Mutations in a minibinder against a Dysosmobacter beta-hydroxyacyl-ACP dehydratase

The starting design was a 66-residue minibinder modelled against beta-hydroxyacyl-ACP dehydratase from Dysosmobacter sp. Every structure and outcome described here was computed, and none was measured.

Target sequence: MLLIDEVNELIPGQRITATFWVDPAREIFKGHCPGAPVLPGVYTMEATAQATDLVLMTKPAYADKVPLFLGINNVKFRKKILPGDTLEIHAELLSERAKKAIATCKCAVYTAGDLAAETGVTIAMR

Starting binder sequence: RIRLRIRLREESPLTAEEQAKRAQNIARAFLRLAARRSGSEEAVKDIEIEIEVRDTNGTSVRFPLN

The predicted pose of the binder on its target:
């Protein structure tokens, strides 16, 4: 499921700012907290993984490579995310093992100017 | 149908040819991501992509894609 709706800034191999509109009509909200739905944290983590993929996939050296999810760490959820929220997703390259094609981004998710989540995402480009 | 506007910032000035190549590469990367996350190439056929390439000179070029 593609979550990112807009890329506001991208510097290949360095950082991205992207937008995820939490559309209330998404199937995500069926059967999860009926009556007072919240976005499950797994979707917030997935959005940061998609942003991380774009940071690396847009490097010329990785143009023909496929991102493989290796892991996520340092996950902190600081604010509930509700249907109708717009998420501003930041991913910034922290480290890259170029010989192994393994990279880690530090990610932050904001809504309405408030920090809602933080993740560390590690991928391999194969 | 999904419509995206992608803005790039480059660290150095780009020629018009370099801007077009960067836009094409970014659009390709996004479509590859979209296909993988959606599980089908059919889902990405309706994606409309407009790319704005902005360099350090503040120059912007838009590449609307159907």
């Amino acid at each position: 499921m593609l979550l990112i709706d807009e890329v506001n800034e991208l510097i290949p191999g360095q950082r991205i700012t992207a937008t995820f509109w939490v559309d209330p009509a998404r199937e995500i909200f069926k059967g999860h907290c009926p009556g007072a739905p919240v976005l499950p944290g797994v979707y917030t983590m997935e959005a940061t993984a998609q942003a991380t993929d774009l940071v690396l996939m847009t490097k010329p050296a990785y143009a023909d490579k496929v991102p493989l999810f290796l892991g996520i760490n340092n996950v902190k959820f600081r604010k509930k995310i509700l249907p109708g929220d717009t998420l501003e997703i930041h991913a910034e390259l922290l480290s890259e093992r170029a010989k192994k094609a393994i990279a880690t981004c530090k990610c932050a998710v904001y809504t309405a100017g408030d920090l809602a989540a933080e993740t560390g995402v590690t991928i391999a480009m194969r | 149908r999904i419509r995206l506007r992608i803005r790039l910032r480059e660290e150095s000035p780009l020629t018009a040819e370099e801007q077009a190549k960067r836009a094409q590469n970014i659009a390709r990367a996004f479509l590859r991501l979209a296909a993988r996350r959606s599980g089908s190439e059919e889902a990405v056929k309706d994606i409309e992509i407009e790319i704005e390439v902005r360099d350090t000179n503040g120059t912007s070029v838009r590449f609307p894609l159907n």

The binder sat on the target through its first strand and first helix. The strand paired with a target strand through backbone hydrogen bonds to Val7 and Leu10, while binder Arg5 and Arg9 formed salt bridges with target Glu6 and Glu9. From the helix, Ile26, Ala29, Phe30 and Leu33 covered a largely hydrophobic target surface that included Leu2, Leu10, Leu54, Met57 and Thr58. Binder Arg32 and Arg36 reached the backbone of the target loop around Lys65 and the adjoining Pro67, and Arg37 paired with target Glu46 and Asp53.

When R7M was introduced into the binder's strand, the predicted complex was about as tight as before. Arg7 had lain against target Asn8 and made backbone hydrogen bonds to Val7 and Leu10. Met7 only grazed target Glu9, Leu10 and Ile11, and those bonds dropped out. The contacts do not explain why this cost so little. The starting design remained the running best.

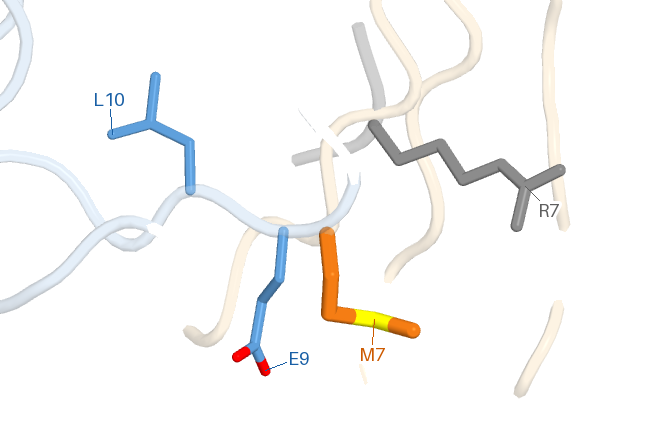
R7M near target Glu9 and Leu10, with the old binder laid onto the new pose, the old side chain gray, the new one orange and target residues blue. Dashes in these pictures mark polar contacts in a single prediction; only those that persist from model to model count as bonds in the text.

With I2F, near the beginning of the same strand, the complex was expected to be about as stable as before. Neither isoleucine nor phenylalanine held a steady contact with the target, so the larger hydrophobic group apparently found nothing to settle against. The mutation was not kept.

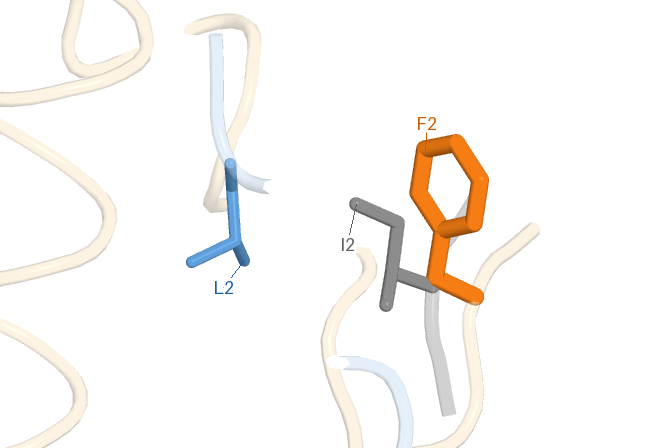
I2F on the binder, shown with target Leu2.

The thing to know about I6W was that it greatly weakened the predicted interaction. Binder Ile6 had rested against target Val7 in the middle of the paired strand. With tryptophan there, the binder could not be placed on the target with any confidence. The indole ring was probably too bulky for this position, and the mutation was dropped.

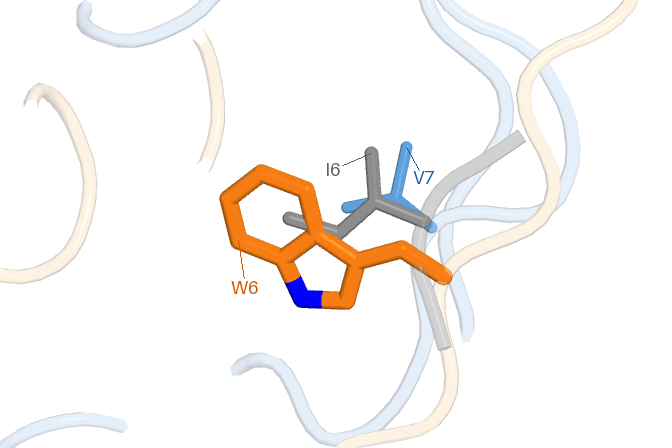
I6W on the binder, shown with target Val7.

One would have expected the R9Y variant to bind about as tightly as the running best. At the far end of the strand, Arg9 had made a salt bridge with target Glu9 and a backbone hydrogen bond with Leu10, besides touching Ile11. Tyr9 kept only the Ile11 contact. The ring may have compensated by covering that hydrophobic side chain, or the salt bridge may have been worth little. Arg9 stayed.

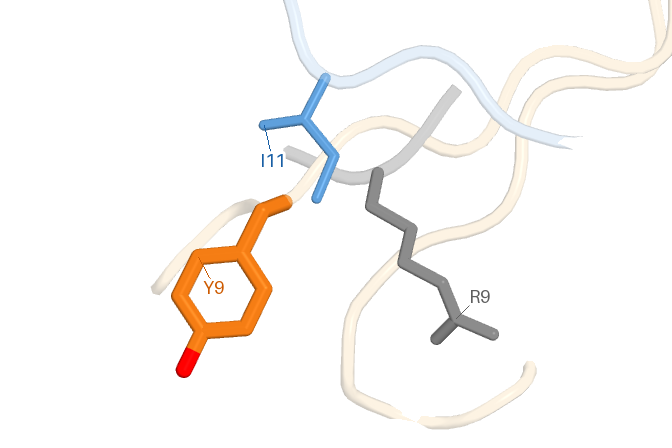
R9Y beside target Ile11, with the old binder laid onto the new pose.

Upon R37E, late in the binder's helix, the complex was predicted to form about as readily. The charge reversal removed the salt bridges to target Glu46 and Asp53 and put a negative charge near Glu46. Glu37 still hydrogen-bonded to the backbone of target Met1 and touched Leu2 and Gln50. Meanwhile, binder Arg36 left target Val66 and paired with Asp53, which may have softened the loss. The mutation was not carried forward.

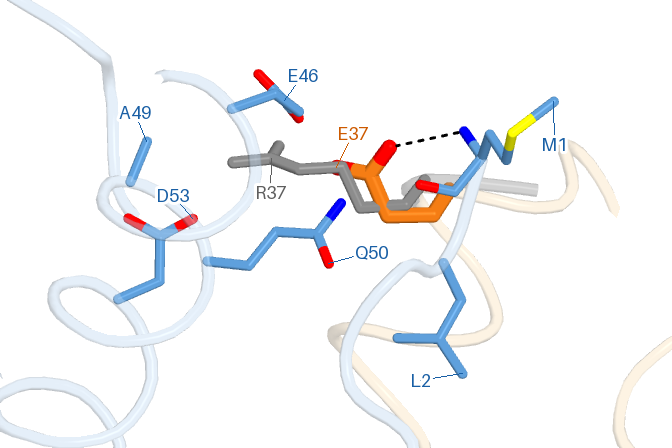
R37E among target Met1, Leu2, Glu46, Ala49, Gln50 and Asp53.

When I6V and S38E were introduced together, the modelled complex was tighter. In the strand, the smaller Val6 touched target Leu10, whereas Ile6 had touched Val7. In the helix, Ser38 had scarcely reached target Met1 and Leu2, but the longer Glu38 lay against Leu2 and hydrogen-bonded to its backbone. A carboxylate is a good acceptor for an exposed backbone amide, although the gain could not be assigned to either mutation alone. This design became the running best.

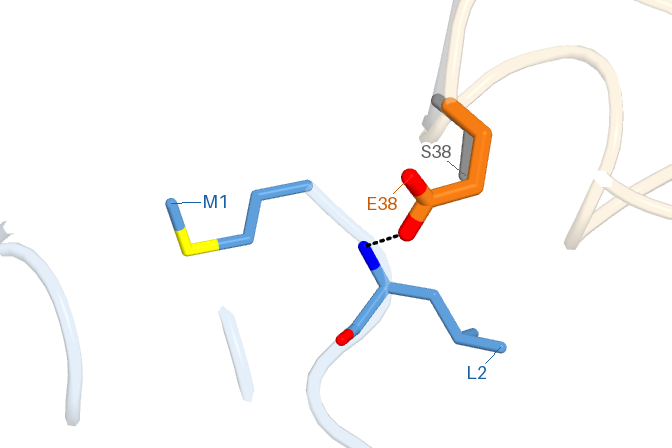
S38E beside target Met1 and Leu2.

Once the binder acquired A29V, the complex was expected to be about as stable as the running best. Valine sat on target Met57 and Thr58, as alanine had. Elsewhere, binder Arg7 gained a salt bridge to target Glu6 and Glu11 reached target Ile11 and Gln14, while Phe30 lost target Leu2. This helix position seemed to have room for a small branched side chain without profiting from it, and Ala29 was retained.

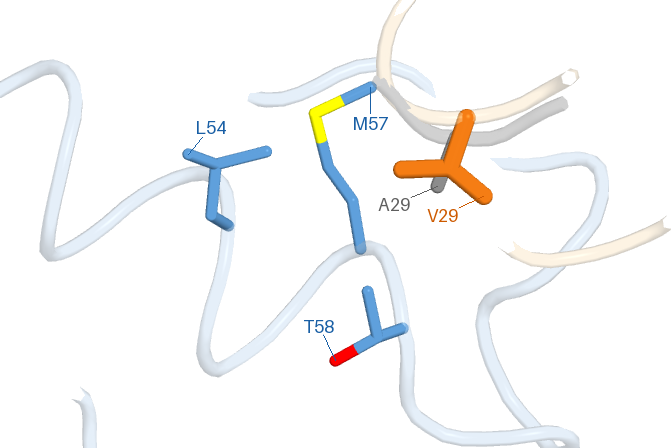
A29V facing target Leu54, Met57 and Thr58.

The notable thing about I26V was that it strengthened the predicted interaction. Val26 touched the same target residues as Ile26, namely Leu10 and Thr58, with a side chain one carbon smaller. Binder Glu11, in the loop after the strand, now lay against target Ile11 and hydrogen-bonded to Gln14, while Arg37 and Glu38 lost their packing on target Leu2. The helix may have seated more comfortably, but the Glu11 contacts had also appeared with A29V without benefit, so the cause was uncertain. I26V joined the running best.

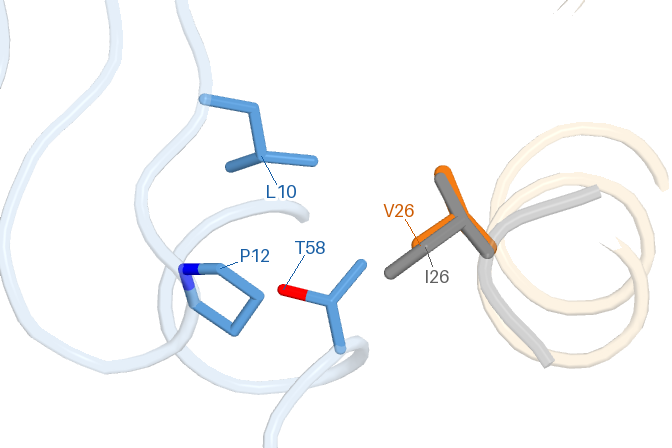
I26V with target Leu10, Pro12 and Thr58.

The N25R variant would have been expected to bind about as tightly as the running best. Asn25, on the binder's helix, had no lasting contact with the target. Arginine reached far enough to hydrogen-bond to the backbone of target Thr58 and lean on Pro60. Such peripheral contacts may only just repay the cost of ordering and desolvating a flexible, charged side chain. The mutation was set aside.

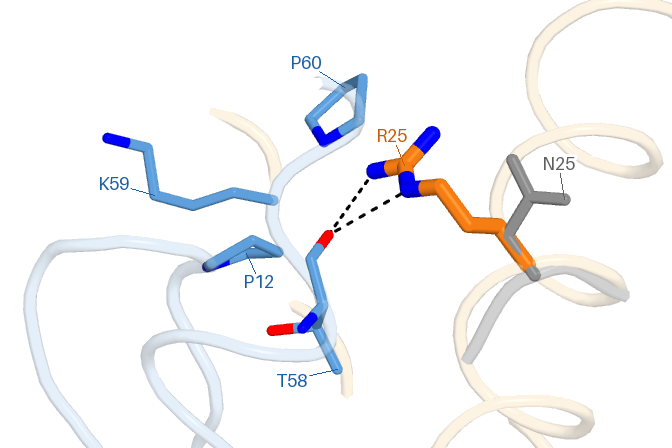
N25R near target Pro12, Thr58, Lys59 and Pro60.

Upon E38D and N57R together, the complex was predicted to form less readily. Glu38 had rested on target Met1 and hydrogen-bonded to the backbone of Leu2, whereas the shorter Asp38 made only a hydrogen bond to the backbone of Met1. Binder position 57, in a loop, had no steady target contact with either side chain. Lost reach at position 38 was the more visible explanation, but an indirect effect of Arg57 could not be excluded. Neither mutation was kept.

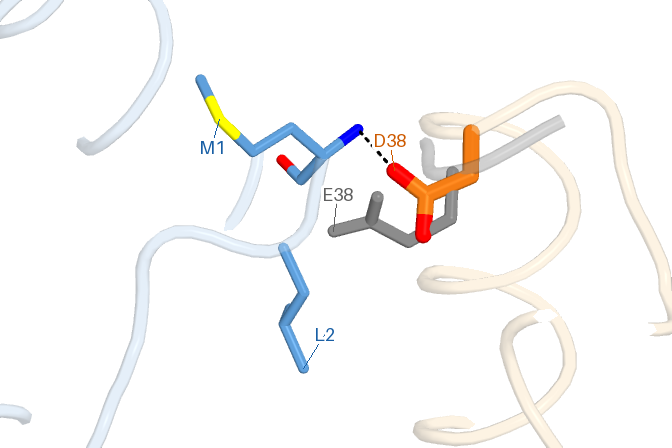
E38D beside target Met1 and Leu2.

When R36L was introduced into the helix, the modelled complex was essentially no tighter or weaker. In the running best, Arg36 only brushed target Val66, and leucine packed against it properly. The hydrophobic pairing was chemically reasonable, but it was probably too near the rim of the interface to matter. Arg36 remained.

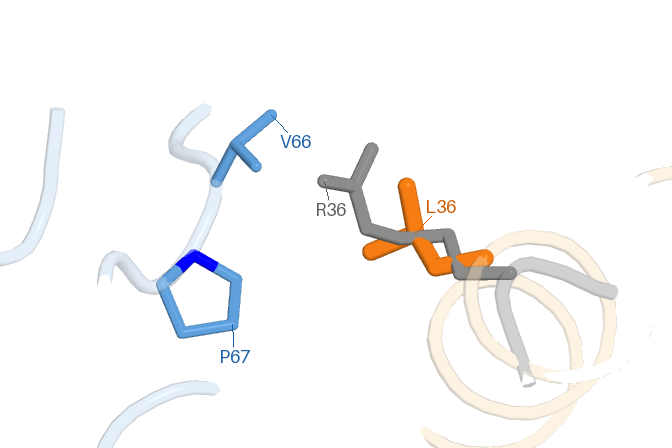
R36L near target Val66 and Pro67.

With L33F in the binder's helix, the complex was expected to be less stable. Phe33 touched the same target residues as Leu33: Leu2, Gln50, Asp53, Leu54 and Met57. However, binder Arg37 lost its packing on target Met1 and Glu46, and Glu11 came away from target Ile11, although a few other contacts formed. The rigid ring likely fitted this enclosed spot less well than leucine and shifted its surroundings. Leu33 was retained.

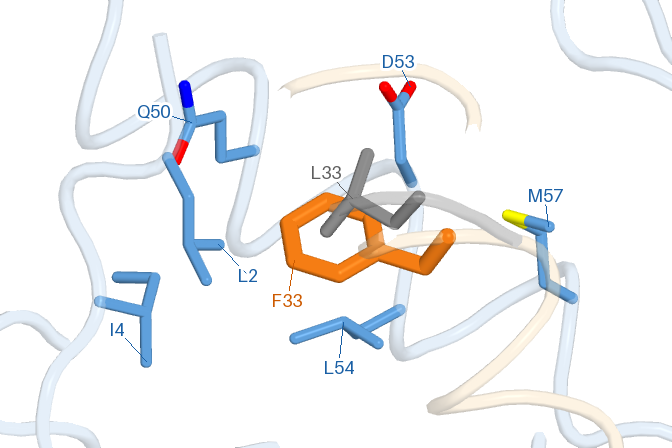
L33F among target Leu2, Ile4, Gln50, Asp53, Leu54 and Met57.

What stood out about A29W was that it sharply weakened the predicted interaction. Ala29 had touched target Met57, and tryptophan spread over Met57, Thr58 and Ala63. At the same time, binder Val26 lost target Leu10 and Glu11 lost target Ile11. Since valine had been tolerated here, the likely problem was a side chain large enough to prop the helix away from the surface. The mutation was discarded.

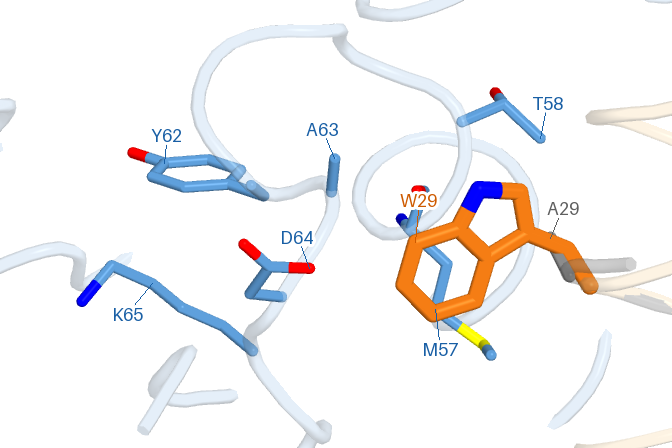
A29W with target Met57, Thr58, Tyr62, Ala63, Asp64 and Lys65.

One would have expected the A34E variant to bind far more weakly than the running best. Ala34, on the helix, had barely reached target Leu2, and glutamate made only glancing contact with Met1 and Leu2. The strand pairing also changed: binder Arg7 lost its backbone hydrogen bond to target Leu10, Val6 lost Val7 and Leu8 lost Pro12, while Arg5 gained a backbone bond to target Asp5. A larger, charged group without a partner in this hydrophobic neighborhood may have disturbed the whole arrangement. Ala34 stayed.

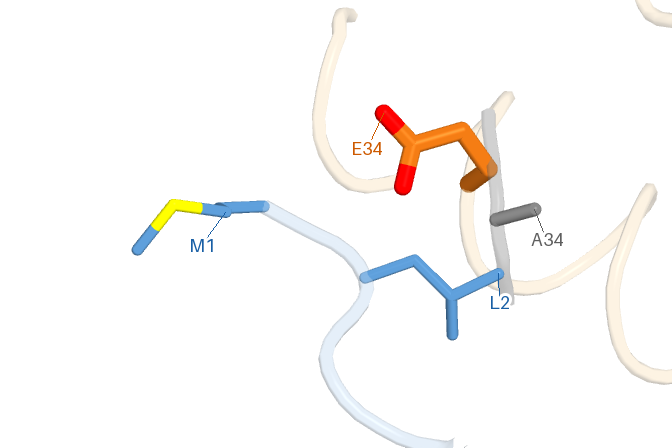
A34E beside target Met1 and Leu2.

Upon L8R and R32Y together, the complex was predicted to form much less readily, and no reliable binding arrangement emerged. In the strand, Leu8 had covered target Leu10 and Pro12, a poor setting for a charge. In the helix, Arg32 had lain along target Met57 and donated hydrogen bonds to the backbone of Ala63 and Lys65, a role tyrosine would struggle to fill. Either change could have been responsible, and both were dropped.

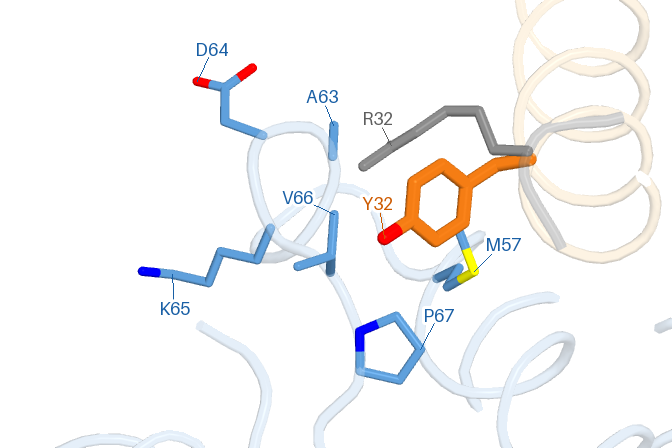
R32Y with target Met57, Ala63, Asp64, Lys65, Val66 and Pro67.

When I2R was introduced, the modelled complex was tighter. Binder Ile2 had made no steady contact, but arginine formed a salt bridge with target Asp5, hydrogen-bonded to the backbone of target Leu2 and Ile4, and lay against Leu2. These gains apparently outweighed its proximity to the like-charged target Arg26. Because phenylalanine had made no difference here, charge and hydrogen bonding seemed to matter more than size. I2R was carried into the running best.

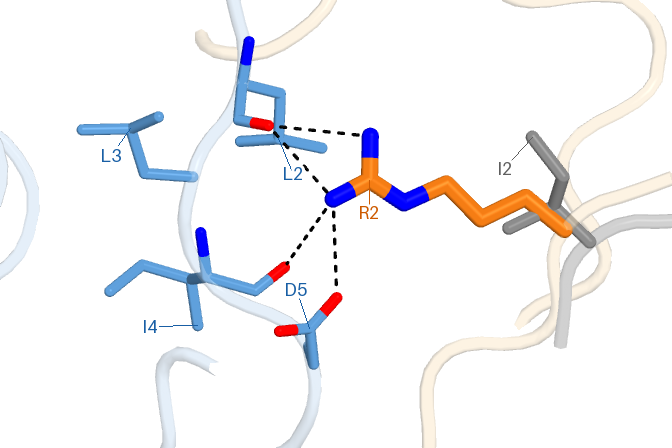
I2R with target Leu2, Leu3, Ile4 and Asp5.

Once the binder acquired L4I, the complex was expected to be more stable. Ile4 touched target Asp5 just as Leu4 had. Binder Ala34 came into contact with target Leu2, while Phe30 lost target Val7 and Leu33 lost target Leu2. These shifts did not clearly explain the gain, though a beta-branched residue such as isoleucine generally suits a strand and may have steadied this one. The mutation was kept.

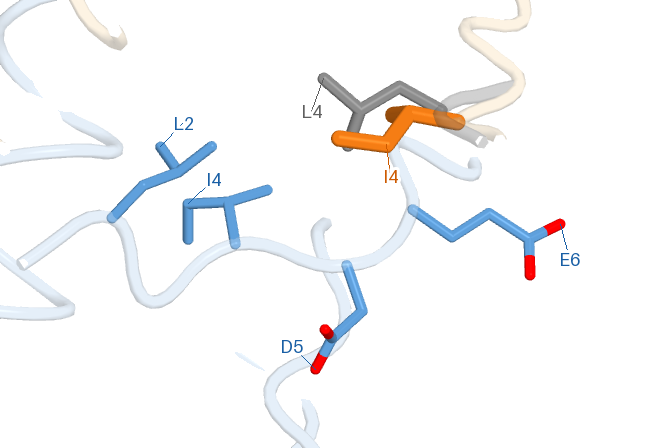
L4I with target Leu2, Ile4, Asp5 and Glu6.

That design was the best overall. It carried I2R, L4I, I6V, I26V and S38E, had a confidently modelled interface, and was predicted to bind far better than the starting design.

Final binder sequence: RRRIRVRLREESPLTAEEQAKRAQNVARAFLRLAARREGSEEAVKDIEIEIEVRDTNGTSVRFPLN

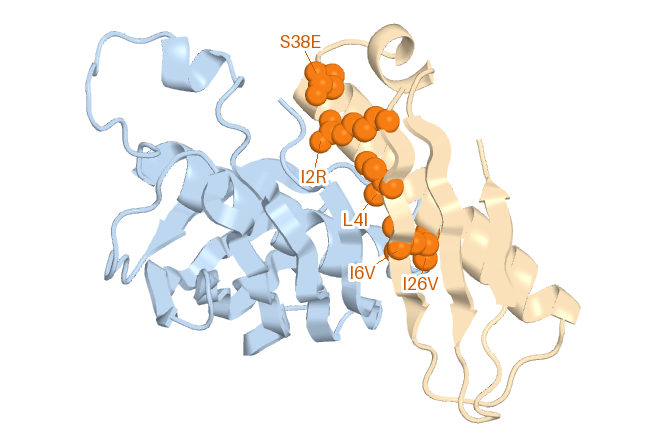
The whole final complex, with the target pale blue, the binder pale orange and the side chains that differ from the start as orange spheres.

For this target, the predictions favored a strand paired along target Val7 to Leu10, beside a helix covering target Leu2, Leu54, Met57 and Thr58. The binder's contact surface did best with modest hydrophobic side chains: isoleucine at 4, valine at 26, alanine or valine at 29, leucine at 33 and alanine at 34. Phe30 also sat in this core, although it was never varied.

Around the target's N-terminus, the predictions favored long polar side chains able to reach its backbone. Binder Arg2, which also paired with target Asp5, was the clearest case, while Glu38 and Val6 were supported only as a pair. Leu8 and Arg32 appeared worth preserving because replacing them together was so costly. Binder positions 7, 9, 25, 36 and 37 each tolerated the substitution tried, without gain. The predictions argued against tryptophan at 6 or 29, phenylalanine at 33, glutamate at 34 and, less certainly, shortening Glu38 to aspartate.